The target is a bacterial SnoaL-like domain-containing protein, possibly just one domain of it.

Target sequence: MNTTVADEPVDVARRYVAAFNGGDVDAMAACFTDSGSILDGMAPHLWQGATAPRDWYSDVMAESEHLGATGYFVELAAPAHNAVTGDDAYVVLPATMSFDLRGRRMVQTGASLTFALHRRGPSWLIAGWAWTKGAPAEPAVT

Starting 65-residue minibinder: MPRRRRLTPEERDEVMAKLREFAARQTDPPPRMRREVTRIFVRGLQKRLGADGITDEEVDAVVDE

Here is the predicted structure of the unmutated complex.
Amino acid sequence: MNTTVADEPVDVARRYVAAFNGGDVDAMAACFTDSGSILDGMAPHLWQGATAPRDWYSDVMAESEHLGATGYFVELAAPAHNAVTGDDAYVVLPATMSFDLRGRRMVQTGASLTFALHRRGPSWLIAGWAWTKGAPAEPAVT
Amino acid sequence: MPRRRRLTPEERDEVMAKLREFAARQTDPPPRMRREVTRIFVRGLQKRLGADGITDEEVDAVVDE
Repeated sequence: MNTTVADEPVDVARRYVAAFNGGDVDAMAACFTDSGSILDGMAPHLWQGATAPRDWYSDVMAESEHLGATGYFVELAAPAHNAVTGDDAYVVLPATMSFDLRGRRMVQTGASLTFALHRRGPSWLIAGWAWTKGAPAEPAVT
Repeated sequence: MPRRRRLTPEERDEVMAKLREFAARQTDPPPRMRREVTRIFVRGLQKRLGADGITDEEVDAVVDE
């Protein structure tokens, strides 16, 4: 019976997003290498180093407070790309993001998350990810 | 370290509703992965409330419905 927390690179990406959806920054950081990179559409667009996922999450929370947006949720589809070369992996997952804004549920479709991952022993860790924006967010259909 | 307080019945109902919504939205990962990501999500929700009371077994039961 395999009891390893991260068996496949795509599993780690899914765990990271589940931790984000649950608001657990410690669980998010645990998915990362000691020094990773994040590229996102939110300024300053690039976070690097040992605290990258924590710094990014802090900035997300500050931006959400400024905008009055709450309830960010990321939904992943089956991977569009999933490649392993030795101890390196490249995983692309189509994504839908939603959030509440002024009493309306907003939805952005057509986005994706691209992960670079590194194997360390039996585990895969995120070396970095990039968010590729989709269409502008629109109110969910009533 | 100190144990977190128990969820109130109202908080429990709210977290259970989010758990059911989350489980319904997942793409078709292997059953082990569906359970694992849902447990992570629910633990995060409880942690933000500073509470606990929904077990991994209860989460799995909802995922397996």

The site centres on a target helix bearing Asp11, Arg14, Arg15, Ala18 and Ala19 and ending at Asn21 and Gly22. Asp24 and Asp26 lie just beyond, and a strand carrying Phe73 and Glu75 runs alongside. The binder lays its second helix along the target helix, while its first reaches the strand. All structures and binding effects here are computed, not measured. Each mutant is built on, and compared with, the incumbent, the best design so far.

## Mutant 1

Pro9Ala/Thr27Ser/Glu36Leu is predicted to be a worse binder. Glu36, on the binder's second helix, forms a salt bridge with target Arg15; leucine keeps the packing but cannot pair with the charge. That is the likeliest cause, since the other two positions make no steady contact.

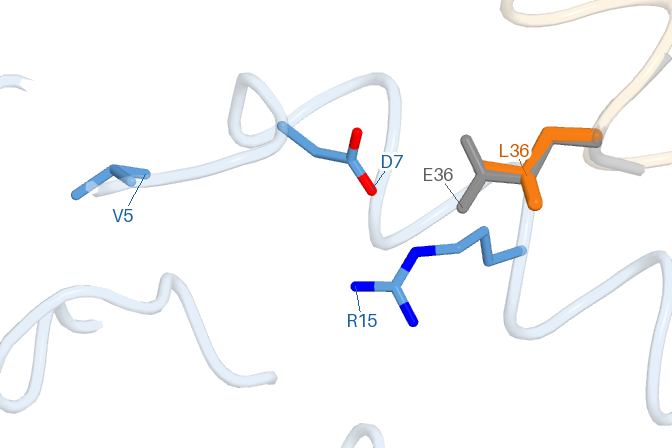
Glu36Leu near target Val5, Asp7 and Arg15, with the old side chain gray, the new one orange and target residues blue. Each close-up shows one of several predicted models, with close polar atoms joined by dashes; only those that persist from model to model count as bonds in the text.

## Mutant 2

If Val37Gln/Arg48Leu is tested, it should come out far behind the incumbent. No reliable pose emerges. Binder Val37 normally rests against target Arg14 and Ala18, where a longer, polar glutamine probably fits badly. Binder Arg48 only grazes target Asn21 through Gly23, though its replacement may contribute.

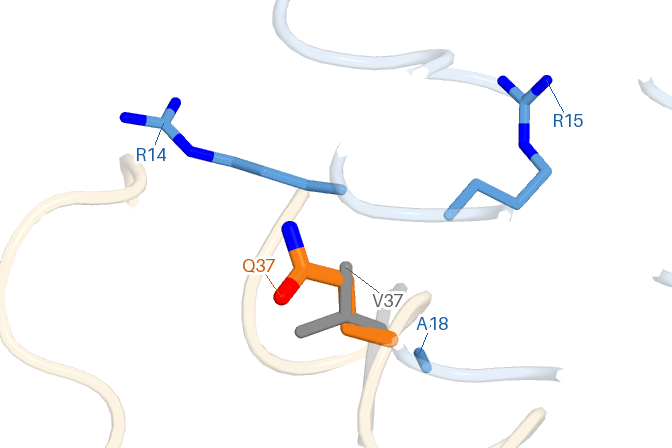
Val37Gln with target Arg14, Arg15 and Ala18.

## Mutant 3

When Pro30Met/Leu45Glu is applied, binding is expected to weaken sharply, and the binder cannot be placed with confidence. Its Pro30 only brushes target Arg14, while its Leu45 makes a backbone hydrogen bond to target Gly22. Losing proline may loosen the loop, and glutamate may be unwelcome near the target's aspartates.

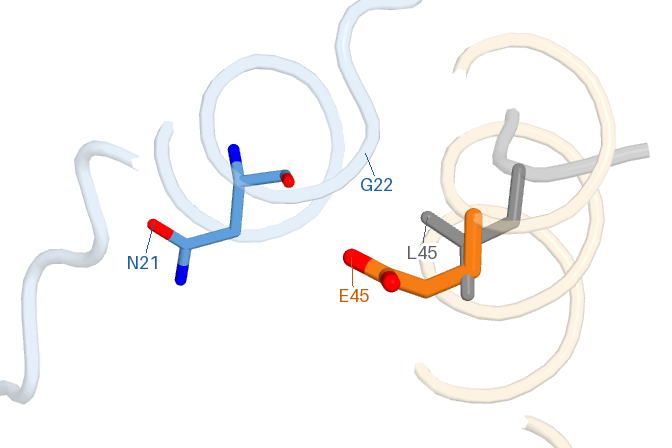
Leu45Glu with target Asn21 and Gly22.

## Mutant 4

Phe22Met/Gly44Lys severely compromises predicted affinity, leaving no dependable pose. The binder's first helix loses the ring that meets target Phe73. On its second, Gly44 skims target Gly22 and Asp24, and there may be no room for lysine, however suitable the charge.

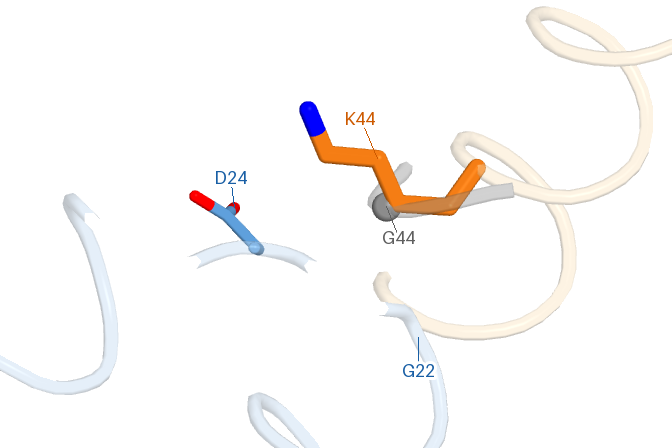
Gly44Lys with target Gly22 and Asp24.

## Mutant 5

With Arg32Tyr/Phe41Asn, the binder is predicted to grip far worse, and its placement becomes uncertain. It gives up the arginine that pairs with target Asp7 and Asp11, along with the ring covering target Asn21, Gly22 and Phe73. Either loss could be responsible.

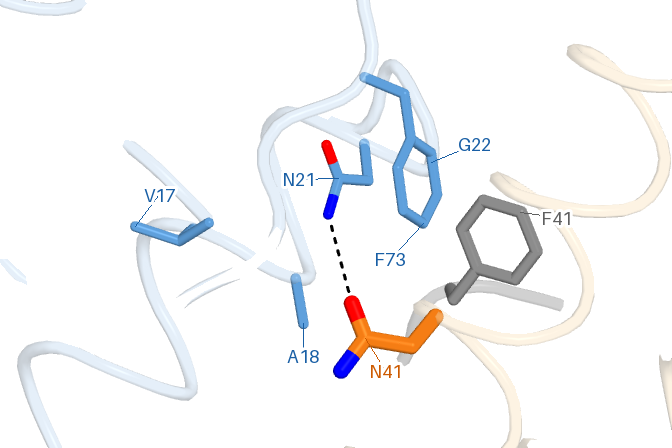
Phe41Asn with target Val17, Ala18, Asn21, Gly22 and Phe73.

## Mutant 6

Upon Thr27Val/Glu36Met/Phe41Met, the complex is expected to form far less readily. There is no trustworthy pose to inspect, but methionine cannot replace Glu36's salt bridge to target Arg15, and its flexible chain is probably a poor substitute for the flat face of binder Phe41.

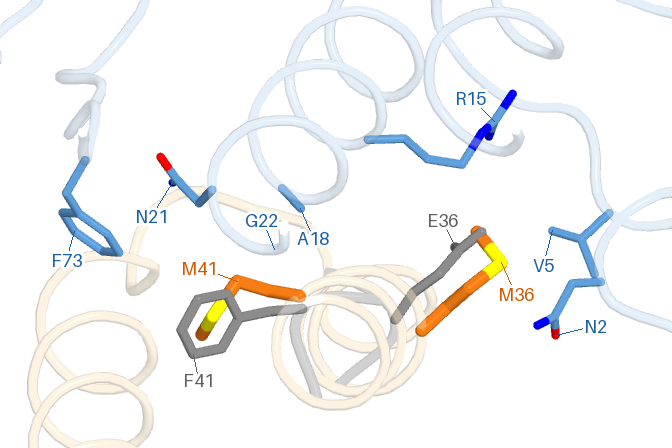
Phe41Met and Glu36Met with target residues including Arg15, Asn21, Gly22 and Phe73.

## Mutant 7

Thr27Phe/Lys47Asn is computed to be a much worse binder. Binder Lys47 forms salt bridges with target Asp24 and Asp26, whereas the shorter, neutral asparagine manages only a hydrogen bond to Asp24. Loop position 27 stays out of steady contact, so suspicion falls on the lost charge.

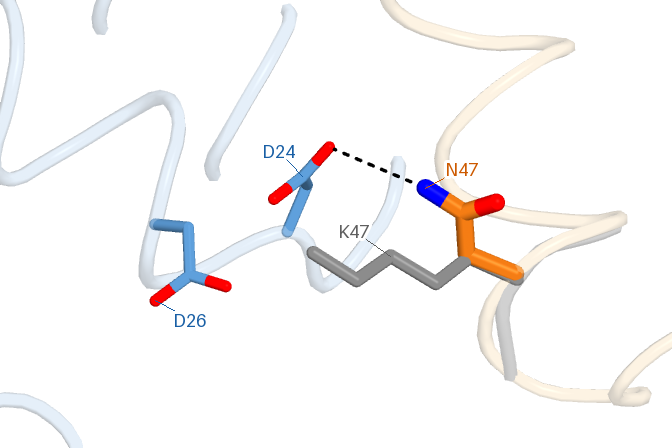
Lys47Asn with target Asp24 and Asp26.

## Mutant 8

Put to the test, Ile40Leu/Leu45Ile should finish behind the incumbent. Binder Ile40 nestles against target Arg15, Ala18 and Ala19, but leucine retains only Arg15. The backbone bond from position 45 to target Gly22 survives, suggesting that the trouble is side-chain shape at 40.

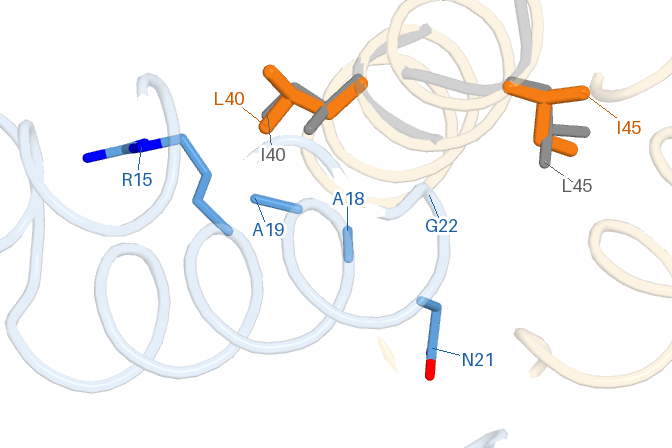
Ile40Leu and Leu45Ile with target Arg15, Ala18, Ala19, Asn21 and Gly22.

## Mutant 9

Once Ile40Leu/Arg48Gln is applied, modelled binding weakens greatly, with no convincing pose. Leucine presumably again misses the target's alanines. The steeper fall than in mutant 8 hints that binder Arg48 matters more than its glancing contacts imply.

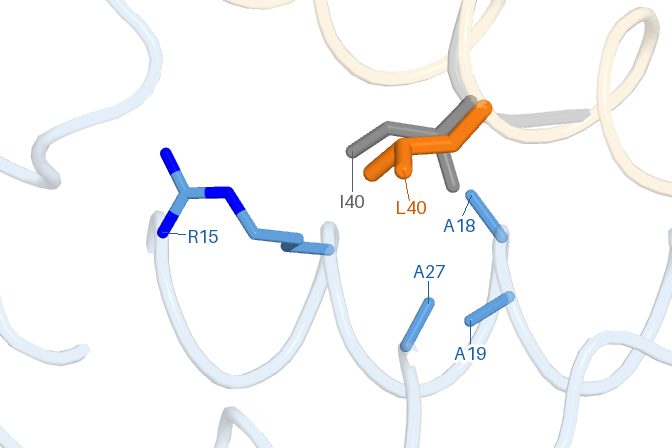
Ile40Leu with target Arg15, Ala18, Ala19 and Ala27.

## Mutant 10

Arg25Lys/Glu36His/Arg48Val cuts predicted affinity drastically, and the pose changes. Binder position 25 leaves target Phe73 and Glu75 for Thr132, and position 36 leaves Arg15 for Ser37, Leu46 and Gln48. Binder Val48 lands by target Ala83, Thr85, Asp88 and Ala89. These contacts probably reflect losing the original site more than finding a useful one.

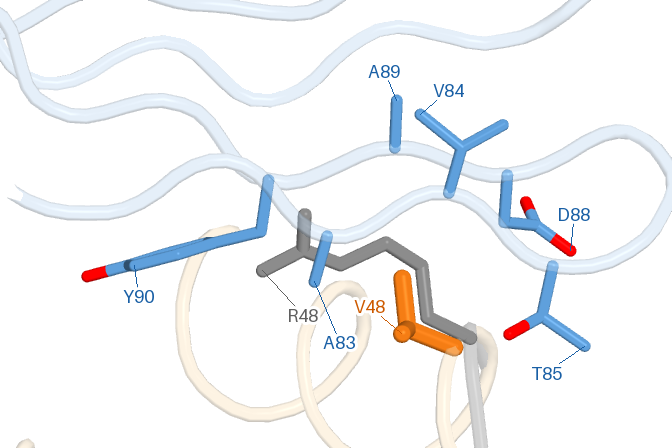
Arg48Val near target Ala83, Thr85, Asp88 and Ala89, with the old binder laid onto the new pose.

## Mutant 11

With Glu36Leu/Lys47Met/Gly53Asp, the expected grip is far worse and no pose is secure. The binder loses its charged partners for both target Arg15 and the Asp24 and Asp26 patch, consistent with mutants 1 and 7. Its Gly53, in a loop, has no steady contact to lose.

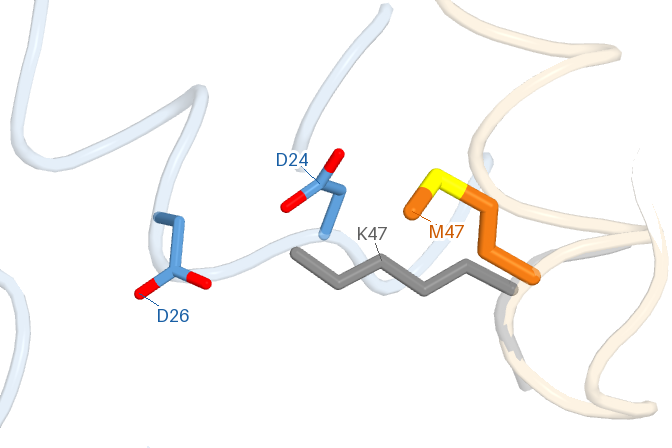
Lys47Met near target Asp24 and Asp26, with the mutant laid onto the earlier design's pose.

## Mutant 12

After Ala17Ser/Met33Glu/Lys47Arg, the complex is predicted to form much less readily, and its geometry is unresolved. Binder Met33 lies against target Asp11, so glutamate there probably meets repulsion. Binder Ala17 is outside the interface, and arginine at 47 keeps the charge, but neither edit can be cleared.

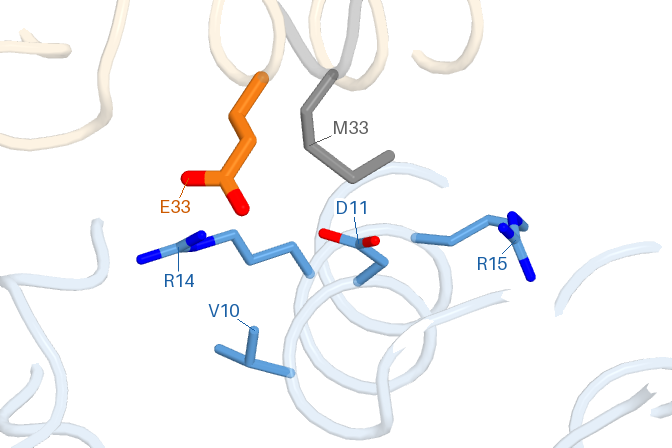
Met33Glu with target Val10, Asp11, Arg14 and Arg15.

## Mutant 13

Glu21Arg/Val42Ser is predicted to be a better binder and becomes the incumbent. Neither position, on the binder's first and second helices respectively, touches the target steadily before or after, so the contacts do not explain the gain.

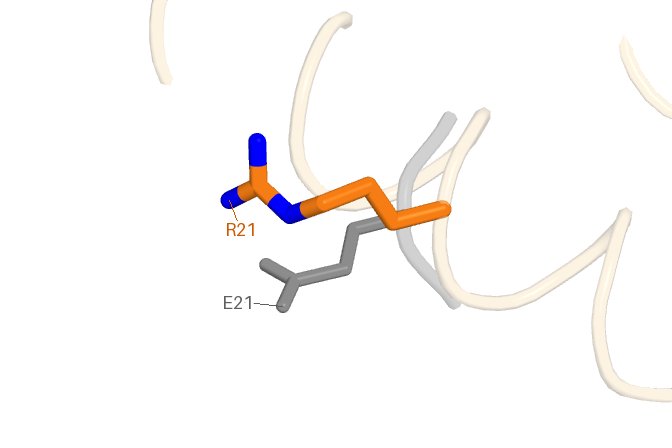
Glu21Arg, with no target residue close enough to draw.

## Mutant 14

If tested, Phe22Trp/Ile40Arg should trail the new incumbent. The binder shifts pose: its Trp22 meets target Val25, Tyr57 and Ser58, while its Arg40 engages Asp55 and pairs with Asp59. In the original pose, arginine would face target Arg15 and the small alanines, plausibly a mismatch of both charge and size.

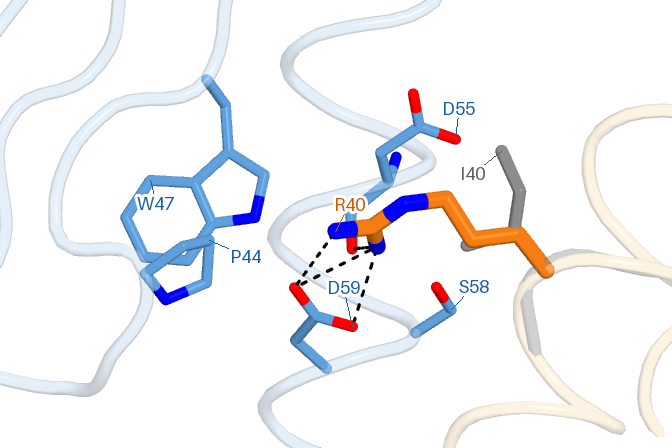
Ile40Arg near target Asp55, Ser58 and Asp59, with the old binder laid onto the new pose.

## Mutant 15

When Pro30Gly/Met33Glu is introduced, computed binding weakens severely. Binder Glu33 sits close to target Asp11, acid against acid, supporting the repulsion suspected in mutant 12. Glycine also loses proline's light touch on target Arg14 and may make the loop too flexible.

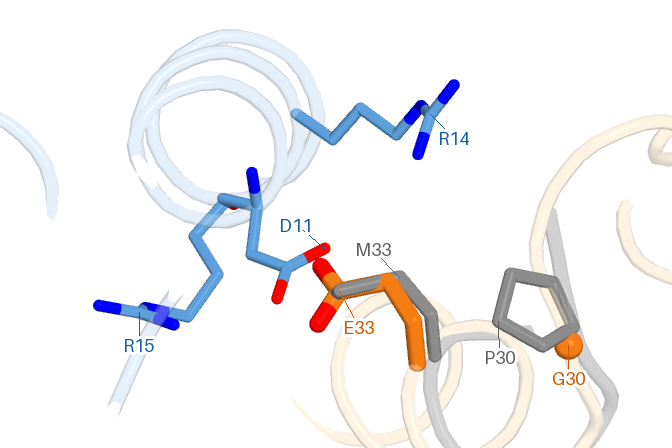
Met33Glu and Pro30Gly with target Asp11, Arg14 and Arg15.

## Mutant 16

Ala24Arg/Met33Ile/Thr38Ala leaves predicted affinity about the same and is not kept. Isoleucine lies against target Asp11 as methionine does, suggesting that another nonpolar residue is tolerated; binder positions 24 and 38 make no steady contact. Binder Val37 gains packing with target Arg15, and Leu45 with Gly22, perhaps offsetting the lost salt bridge from Arg32 to target Asp11.

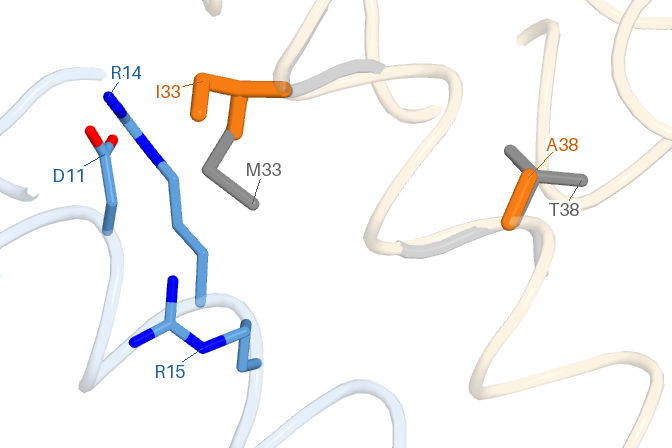
Met33Ile and Thr38Ala with target Asp11, Arg14 and Arg15.

## Mutant 17

With Ala24Arg/Asp28Ala/Leu45Val, the binder is expected to grip better, and all three edits carry forward. Its loop residue 28 trades a salt bridge to target Arg14 and contact with Ala78 for packing against Ala77. Val45 makes the backbone bond to target Gly22, which the incumbent's Leu45 only grazes, while binder Arg24 stays clear of the interface.

Binder Met33 and Arg48 gain contact with target Arg14 and Gly23 respectively, and Phe41 loses target Phe73. The binder may be settling more comfortably along the helix, but no single edit can take the credit.

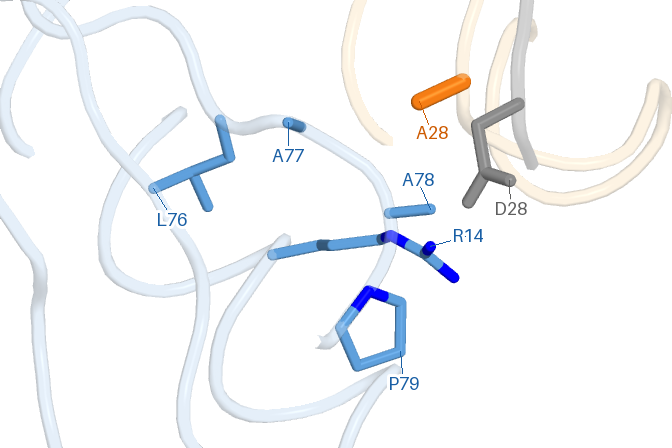
Asp28Ala with target Arg14 and Leu76 through Pro79.

## Mutant 18

Upon Phe22Tyr/Phe41Tyr, the complex is predicted to form more readily, and both edits stay. Binder Tyr22 keeps target Phe73, adds packing against Ala18 and Asn21, and hydrogen-bonds to Asn21. Tyr41 covers target Asn21 and Gly22 as phenylalanine does. A ring with a polar tip seems to suit this partly polar surface; the new contacts point to position 22, though the edits are never separated.

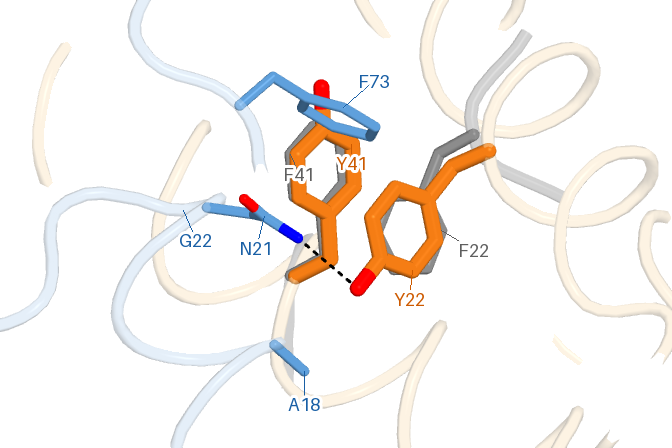
Phe41Tyr and Phe22Tyr with target Ala18, Asn21, Gly22 and Phe73.

## The resulting design

Mutant 18 is the best overall, with a confidently modelled interface and far better predicted binding than the start. It carries Glu21Arg/Phe22Tyr/Ala24Arg/Asp28Ala/Phe41Tyr/Val42Ser/Leu45Val.

Final sequence: MPRRRRLTPEERDEVMAKLRRYARRQTAPPPRMRREVTRIYSRGVQKRLGADGITDEEVDAVVDE

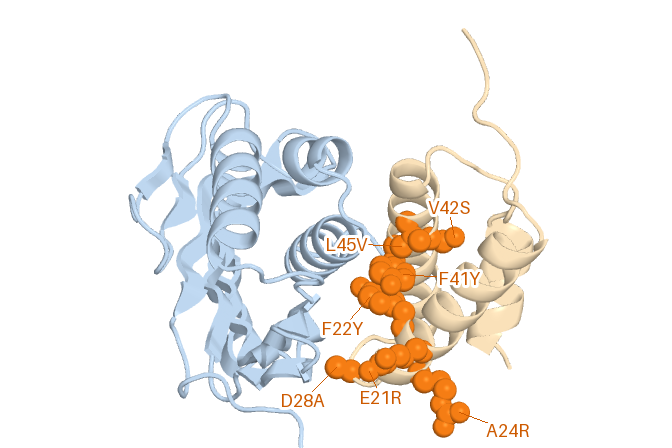
The final complex, with the target pale blue, the binder pale orange and side chains that differ from the start as orange spheres.

## What this target wants

The predictions favor a nonpolar centre, with binder Val37 and Ile40 over target Ala18, Ala19 and the neighbouring arginines. Beside it they favor aromatic rings at binder 22 and 41, best as a tyrosine pair, around target Asn21, Gly22 and Phe73. Complementary charges surround this centre: binder Arg25 with target Glu75, Arg32 with Asp11, Glu36 with Arg15, and Lys47 with Asp24 and Asp26. An uncharged methionine or isoleucine suits binder 33, while loop residues Ala28 and Pro29 rest on target Ala78 and Arg14.

Because the edits come in groups, the warnings are inferences. On the binder, the predictions disfavor an acid at 33, loss of charge at 36 or 47, glutamine at 37, leucine or arginine at 40, and loss of the ring at 41. They also favor leaving Pro30, Gly44 and Arg48 alone, since every mutant replacing one fares far worse, light as their starting contacts are.